Target, a rhodanese-like domain-containing protein from Haloferax: MDSEISPEKVAERLDSDDPPLVVDVSTPPEFALKHIPGSLNVPLSDLYSHLDRLSEADHIVTVCPRGEASLQAVRLLSAYEGTNDATIESMAGGLDAWDGPLESDADD

Starting binder, a helical minibinder of 73 residues: SRERLRRLLIFLEVIAEISRDPKHIYGVVSFGVRQVPEENKPLFEEYREIVKNSDDAYKTFLELIKKIEKILN

The two are predicted to dock like this:
């Protein structure tokens, strides 16, 4: 059973009293161009070096532009003992399917 | 334990699927040195040095993955 969550459900949870940590595994240029407000950029190829920063989250949603790299992030986080107790889900379809708020660092 | 090694294999396999960059390969093998059971550290330390000095870090990385699969089989 894949651990995917629809963009609509992600938006709902972000508005809740207990929002998930959004981990965007895009490259830094992709992240700077657009990302969900409040998300943490941890490029997939570097994820192993940032695991300690993620270990306190109970709910993690991984995100990328198309929804493929974020599934690999679910595999990695679910394998790591420090994060494998969390609920870890990949946003289906990625940012391409996201109709909610987006932020860009390029506005400055 | 074997479970910790098995979980680390997942990390190595994912990196092998997404990158051939020697820096990424060296990084994840170095992470492995810190994560593997003591009995497996010499293997990871050996391969970390080979990757560092190799003209074909990706080939070396795949050899390490194969050795771990054999240990776990």
């Amino acid at each position: 059973m894949d651990s995917e969550i629809s963009p609509e459900k992600v938006a709902e949870r972000l508005d809740s009293d207990d929002p998930p940590l959004v981990v965007d595994v895009s490259t830094p240029p992709e992240f700077a161009l657009k990302h969900i407000p409040g998300s943490l950029n941890v490029p997939l190829s570097d994820l192993y070096s940032h695991l300690d920063r993620l270990s306190e989250a109970d709910h993690i949603v991984t995100v990328c532009p198309r929804g493929e790299a974020s599934l690999q992030a679910v595999r990695l986080l679910s394998a790591y003992e420090g994060t494998n107790d969390a609920t870890i889900e990949s946003m289906a379809g990625g940012l391409d399917a996201w109709d909610g708020p987006l932020e860009s660092d390029a506005d400055d | 334990s074997r479970e910790r090694l098995r979980r680390l294999l997942i990390f190595l396999e994912v990196i092998a699927e997404i990158s051939r960059d020697p820096k990424h390969i060296y990084g994840v093998v170095s992470f492995g040195v810190r994560q593997v059971p003591e009995e497996n550290k010499p293997l990871f330390e050996e391969y970390r040095e080979i990757v560092k000095n190799s003209d074909d870090a990706y080939k070396t990385f795949l050899e390490l993955i194969k050795k771990i699969e054999k240990i776990l089989n």

The site is a largely helical patch of the target, with L44, S45, Y48 and L51 on one stretch and Q72, R75, L76, A79 and Y80 on another. From the binder's first helix, F11 rests against target Y48, L51, L76 and Y80, while binder R7, V14, I15 and I18 add packing around it. Binder E17 makes polar contacts with target Q72 and R75. The binder's second helix contributes H24, V28 and F31.

Every structure here is computed, and every binding call comes from a prediction rather than a measurement.

## Mutant 1: H24T

With H to T at position 24, one would expect the binder to hold the target about as tightly as the running best, here the starting design. Histidine lies against target S45, whereas the smaller threonine only grazes S45 and Y48. Binder I18 also loses target S45, while binder V14 gains target R75 and binder I15 gains target L76. These shifts may cancel out, and the substitution is not kept.

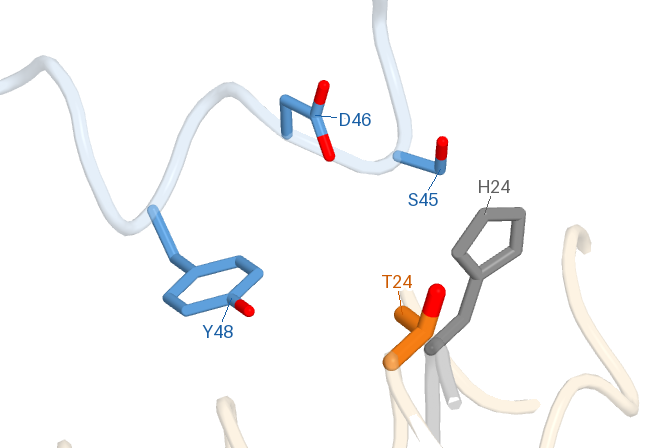
H to T at position 24, with the old side chain in gray, the new one in orange, and target S45, D46 and Y48 in blue. These views use one predicted model apiece and draw its polar contacts as dashes; a bond that most other predictions lack is treated as absent in the text.

## Mutant 2: I18W

The entry for I to W at position 18 reads: likely far looser than the running best. Isoleucine packs against target L44 and S45, and the tryptophan mutant cannot be placed with confidence. The large indole may not fit, though there are no reliable contacts to confirm this.

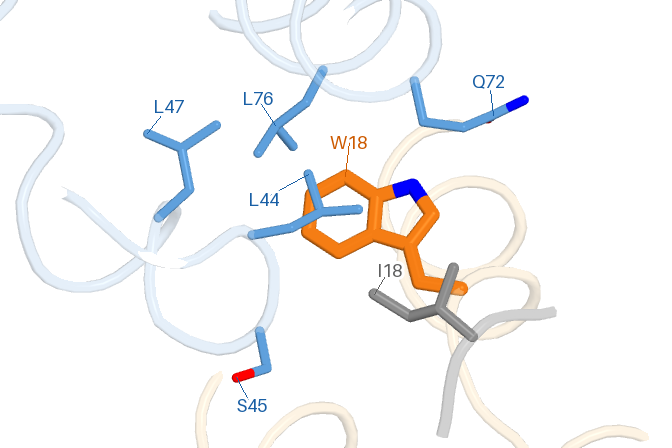
I to W at position 18, with target L44, S45, L47, Q72 and L76.

## Mutant 3: H24F

Against the running best, H to F at position 24 likely loses on binding. The polar ring beside target S45 becomes a larger, nonpolar one, and the modelled pose is uncertain. Phenylalanine may be a poor neighbour for the small, polar serine.

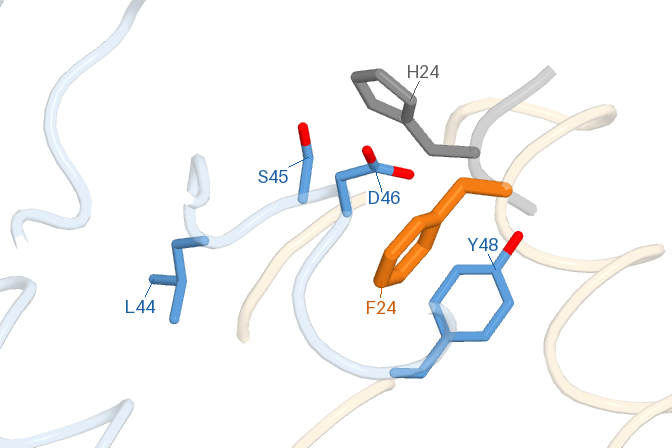
H to F at position 24, with target L44, S45, D46 and Y48.

## Mutant 4: V28L

For V to L at position 28, the call is much weaker predicted binding than the running best. Valine, on the second helix, sits against target Y48. Leucine reaches farther and yields no dependable pose, which suggests little spare room beside that ring.

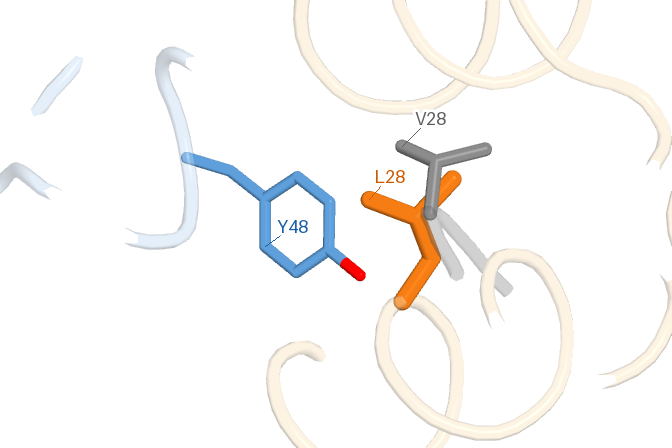
V to L at position 28, with target Y48.

## Mutant 5: F11I

The binder bearing F to I at position 11 outperforms the running best in the prediction. Phenylalanine spans target Y48, L51, L76 and Y80, but isoleucine keeps only L76, while binder V14 gains packing on target R75. The contacts alone do not explain the gain; a compact hydrophobic side chain may let the first helix settle more comfortably. This mutant becomes the running best.

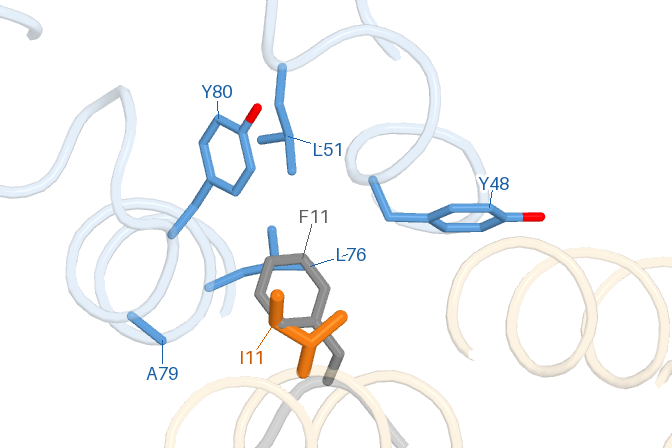
F to I at position 11, with target Y48, L51, L76, A79 and Y80.

## Mutant 6: I15Y

With I to Y at position 15 installed, the design is predicted to be a superior binder. Tyrosine retains isoleucine's packing on target S45 and Y48, adds L76, and hydrogen-bonds to the target backbone at L44, L47 and Y48. A hydrogen bond from the backbone of binder V28 to target Y48 is lost.

The ring offers a broad packing surface, and its hydroxyl can satisfy backbone groups that isoleucine cannot, which plausibly outweighs that loss. Y15 joins I11 in the running best.

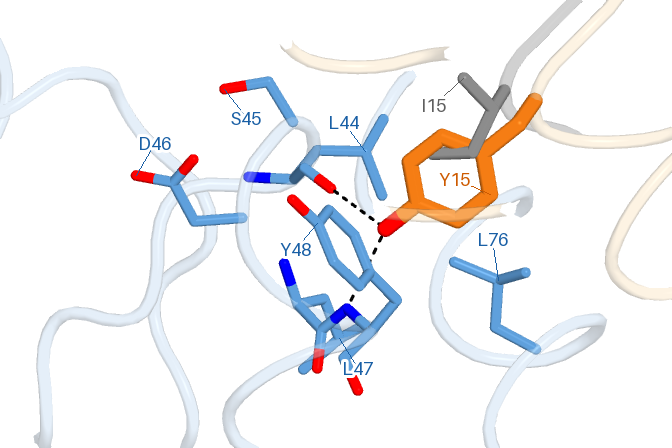
I to Y at position 15, with target L44, S45, D46, L47, Y48 and L76.

## Mutant 7: E17S

One would expect E to S at position 17 to bind more weakly than the running best. Glutamate forms a salt bridge with target R75 and a hydrogen bond with Q72. Serine, short and uncharged, only brushes Q72, so the lost polar pairing is the likely cost.

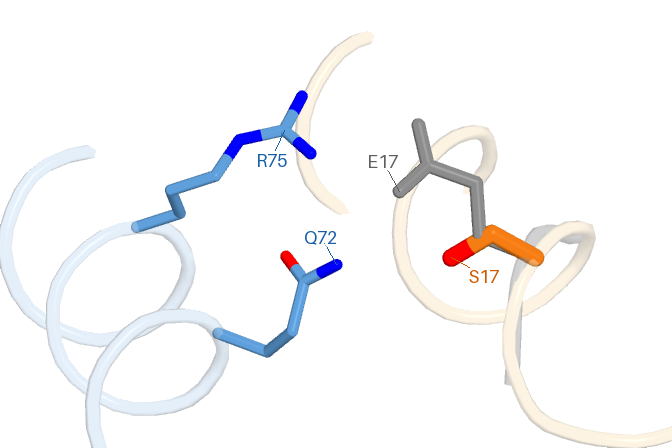
E to S at position 17, with target Q72 and R75.

## Mutant 8: H24T

The entry for H to T at position 24, now alongside binder I11 and Y15, reads: likely tighter than the running best. Again, packing on target S45 gives way to a light touch on S45 and Y48, so the contacts do not account for the different outcome. Perhaps a smaller residue helps once the bulky binder Y15 occupies the same patch. T24 is carried forward, showing that a substitution's value can depend on its background.

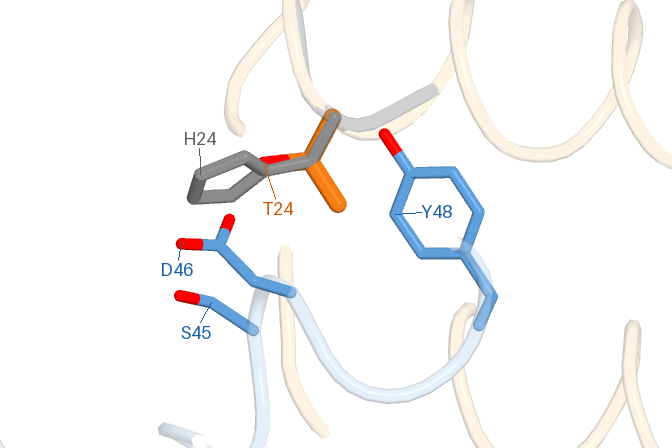
H to T at position 24, with target S45, D46 and Y48.

## Mutant 9: A57P

Against the running best, A to P at position 57 likely ties on binding. The position lies in the binder's fourth helix, where neither residue makes lasting contact with the target. Alanine stays.

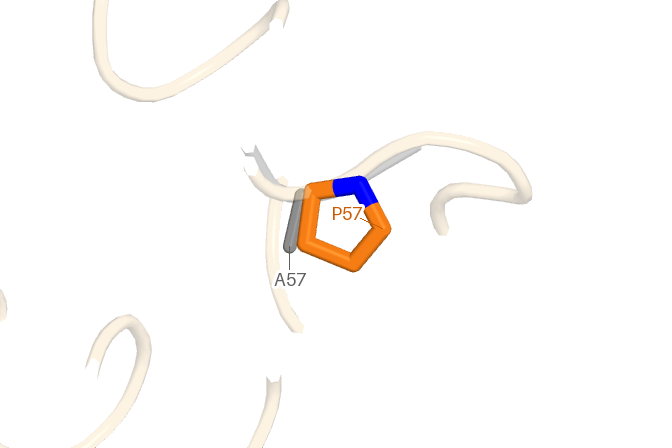
A to P at position 57, with no target residue near enough to draw.

## Mutant 10: R7W

For R to W at position 7, predicted binding is greatly weakened relative to the running best. By now this first-helix arginine only skims target S78, A79 and N84. Tryptophan packs against target A79, Y80 and E81 and hydrogen-bonds to E81. However, binder I11 loses target A79 and Y80, and binder F31 loses target L51. The new contacts at the rim appear to come at the expense of central hydrophobic packing.

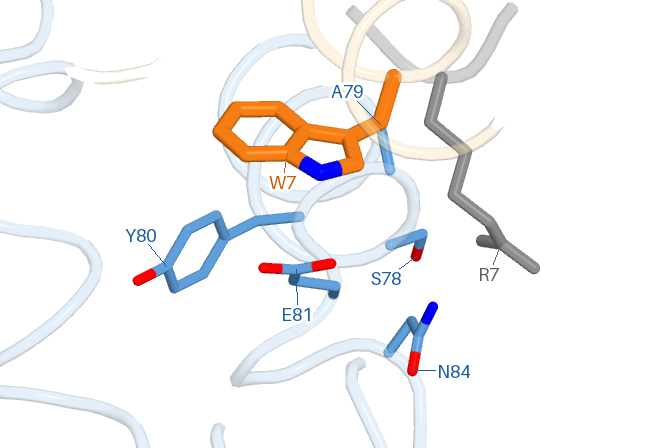
R to W at position 7, with target S78, A79, Y80, E81 and N84.

## Mutant 11: R7H

The binder bearing R to H at position 7 is predicted to underperform the running best. Histidine trades arginine's glancing contacts for packing on target A79, which does not itself explain the drop. Since both rings fare worse, this position may prefer a flexible, positively charged side chain.

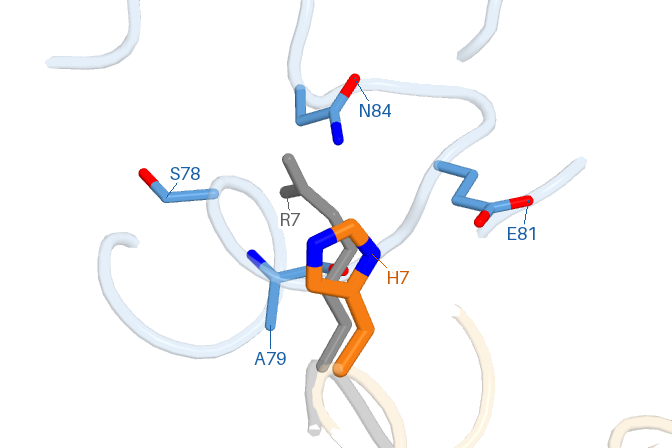
R to H at position 7, with target S78, A79, E81 and N84.

## Mutant 12: V14D

With V to D at position 14 installed, the design is expected to be a far inferior binder. Valine packs against target R75 and L76, and aspartate keeps only L76. No salt bridge to R75 appears, so the carboxylate probably pays for shedding water beside a leucine and gets little back.

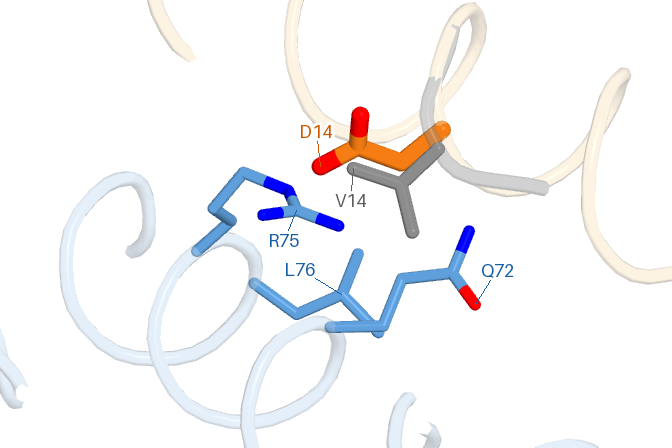
V to D at position 14, with target Q72, R75 and L76.

## Mutant 13: I11E

One would expect I to E at position 11 to bind much more weakly than the running best. Isoleucine now nestles against target L76, A79 and Y80, whereas the glutamate mutant has no trustworthy placement. A charge is presumably unwelcome on this hydrophobic patch.

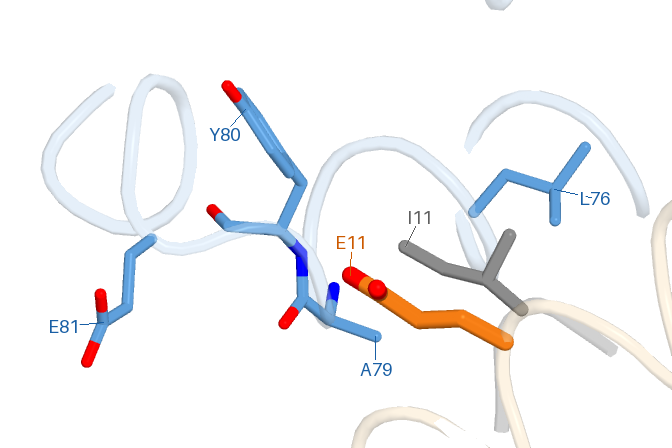
I to E at position 11, with target L76, A79, Y80 and E81.

## Mutant 14: R4A

The entry for R to A at position 4 reads: likely on par with the running best. Near the start of the first helix, arginine has only marginal contact with target E81, and alanine has no steady contact at all. That charge pair seems to contribute little, and the running best keeps R4.

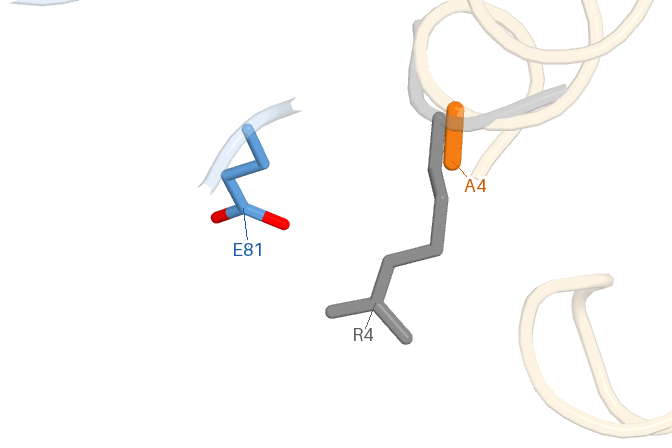
R to A at position 4, with target E81.

## Mutant 15: Y15G

Against the running best, Y to G at position 15 likely loses on binding. The ring's packing and the side chain's hydrogen bonds disappear, leaving glycine with a backbone hydrogen bond to target Y48. Binder I11 gains packing and a backbone hydrogen bond with that same residue, and binder T24 settles onto target S45. These apparently cannot replace the tyrosine, and glycine may also loosen the helix.

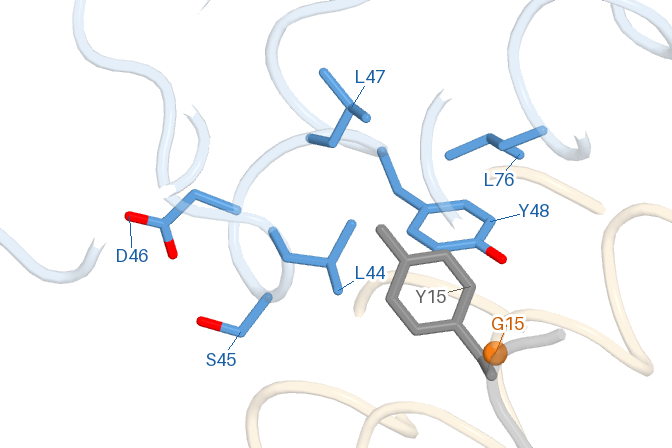
Y to G at position 15, with target L44, S45, D46, L47, Y48 and L76.

## Mutant 16: E17P

For E to P at position 17, the call is weaker computed binding than the running best. The salt bridge to target R75 goes, proline makes no lasting contact, and binder I18 loses its packing on target Q72. As with serine, the missing charge is a likely cause, and proline may distort the helix too.

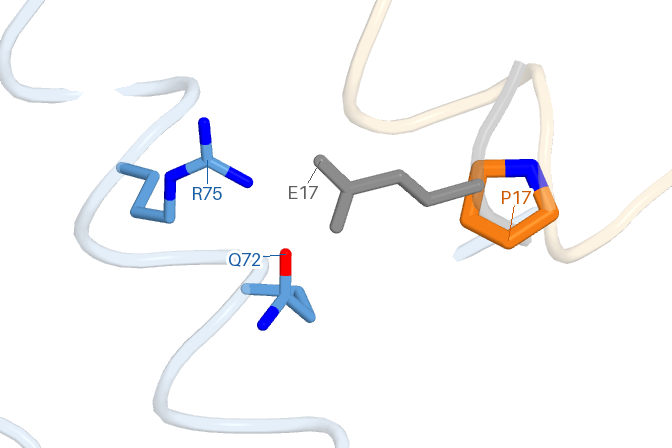
E to P at position 17, with target Q72 and R75.

## Mutant 17: V14I

The binder bearing V to I at position 14 underperforms the running best in the prediction. Both residues pack against target R75 and L76, so the contacts offer no explanation. The space may simply be too snug for an extra carbon.

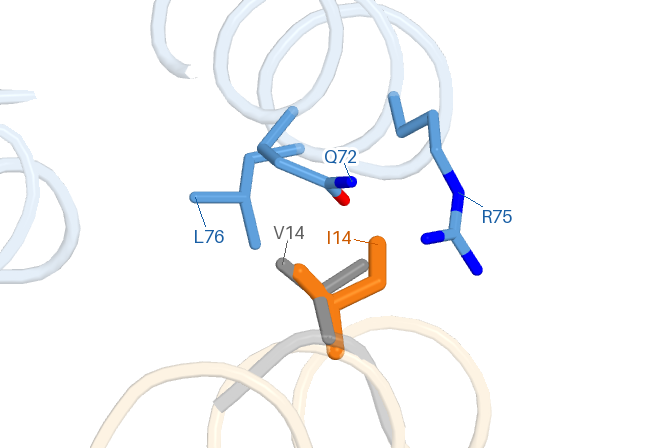
V to I at position 14, with target Q72, R75 and L76.

## Final design

The overall best is mutant 8, which combines F to I at position 11, I to Y at position 15 and H to T at position 24. Its interface is confidently modelled, and its predicted binding is far better than that of the starting design.

Final sequence: SRERLRRLLIILEVYAEISRDPKTIYGVVSFGVRQVPEENKPLFEEYREIVKNSDDAYKTFLELIKKIEKILN

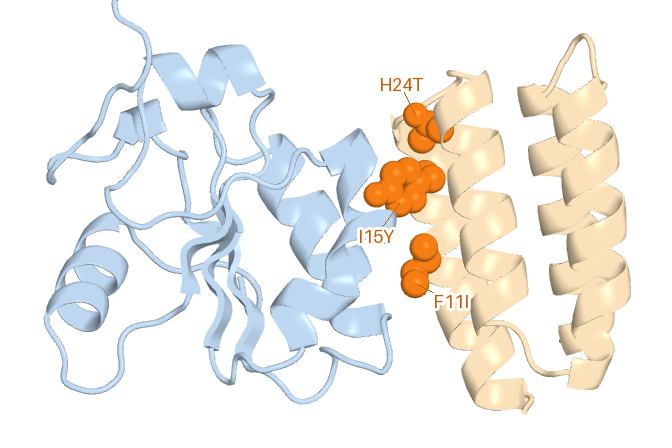
The final complex, with the target in pale blue, the binder in pale orange, and side chains that differ from the start as orange spheres.

## What this target wants

The predictions favor an interface carried mainly by the binder's first helix. Compact hydrophobic residues suit the patch around target L76, with isoleucine at binder position 11 and valine at 14. Position 15 favors tyrosine, which both packs and hydrogen-bonds to the target backbone at L44, L47 and Y48. Position 17 favors glutamate, paired with target R75. On the flanks, binder I10 covers target A79, and binder I18 meets target L44 and Q72.

On the second helix, binder V28 and F31 lie against target Y48, and F31 also reaches target L51 and Y80. A small threonine is favored at binder position 24 once I11 and Y15 are present.

The predictions disfavor negative charge at binder positions 11 and 14, the larger side chains tried at 14, 18, 24 and 28, and removal of Y15 or E17. They also disfavor rings at position 7, even though these make firmer local contact with the target.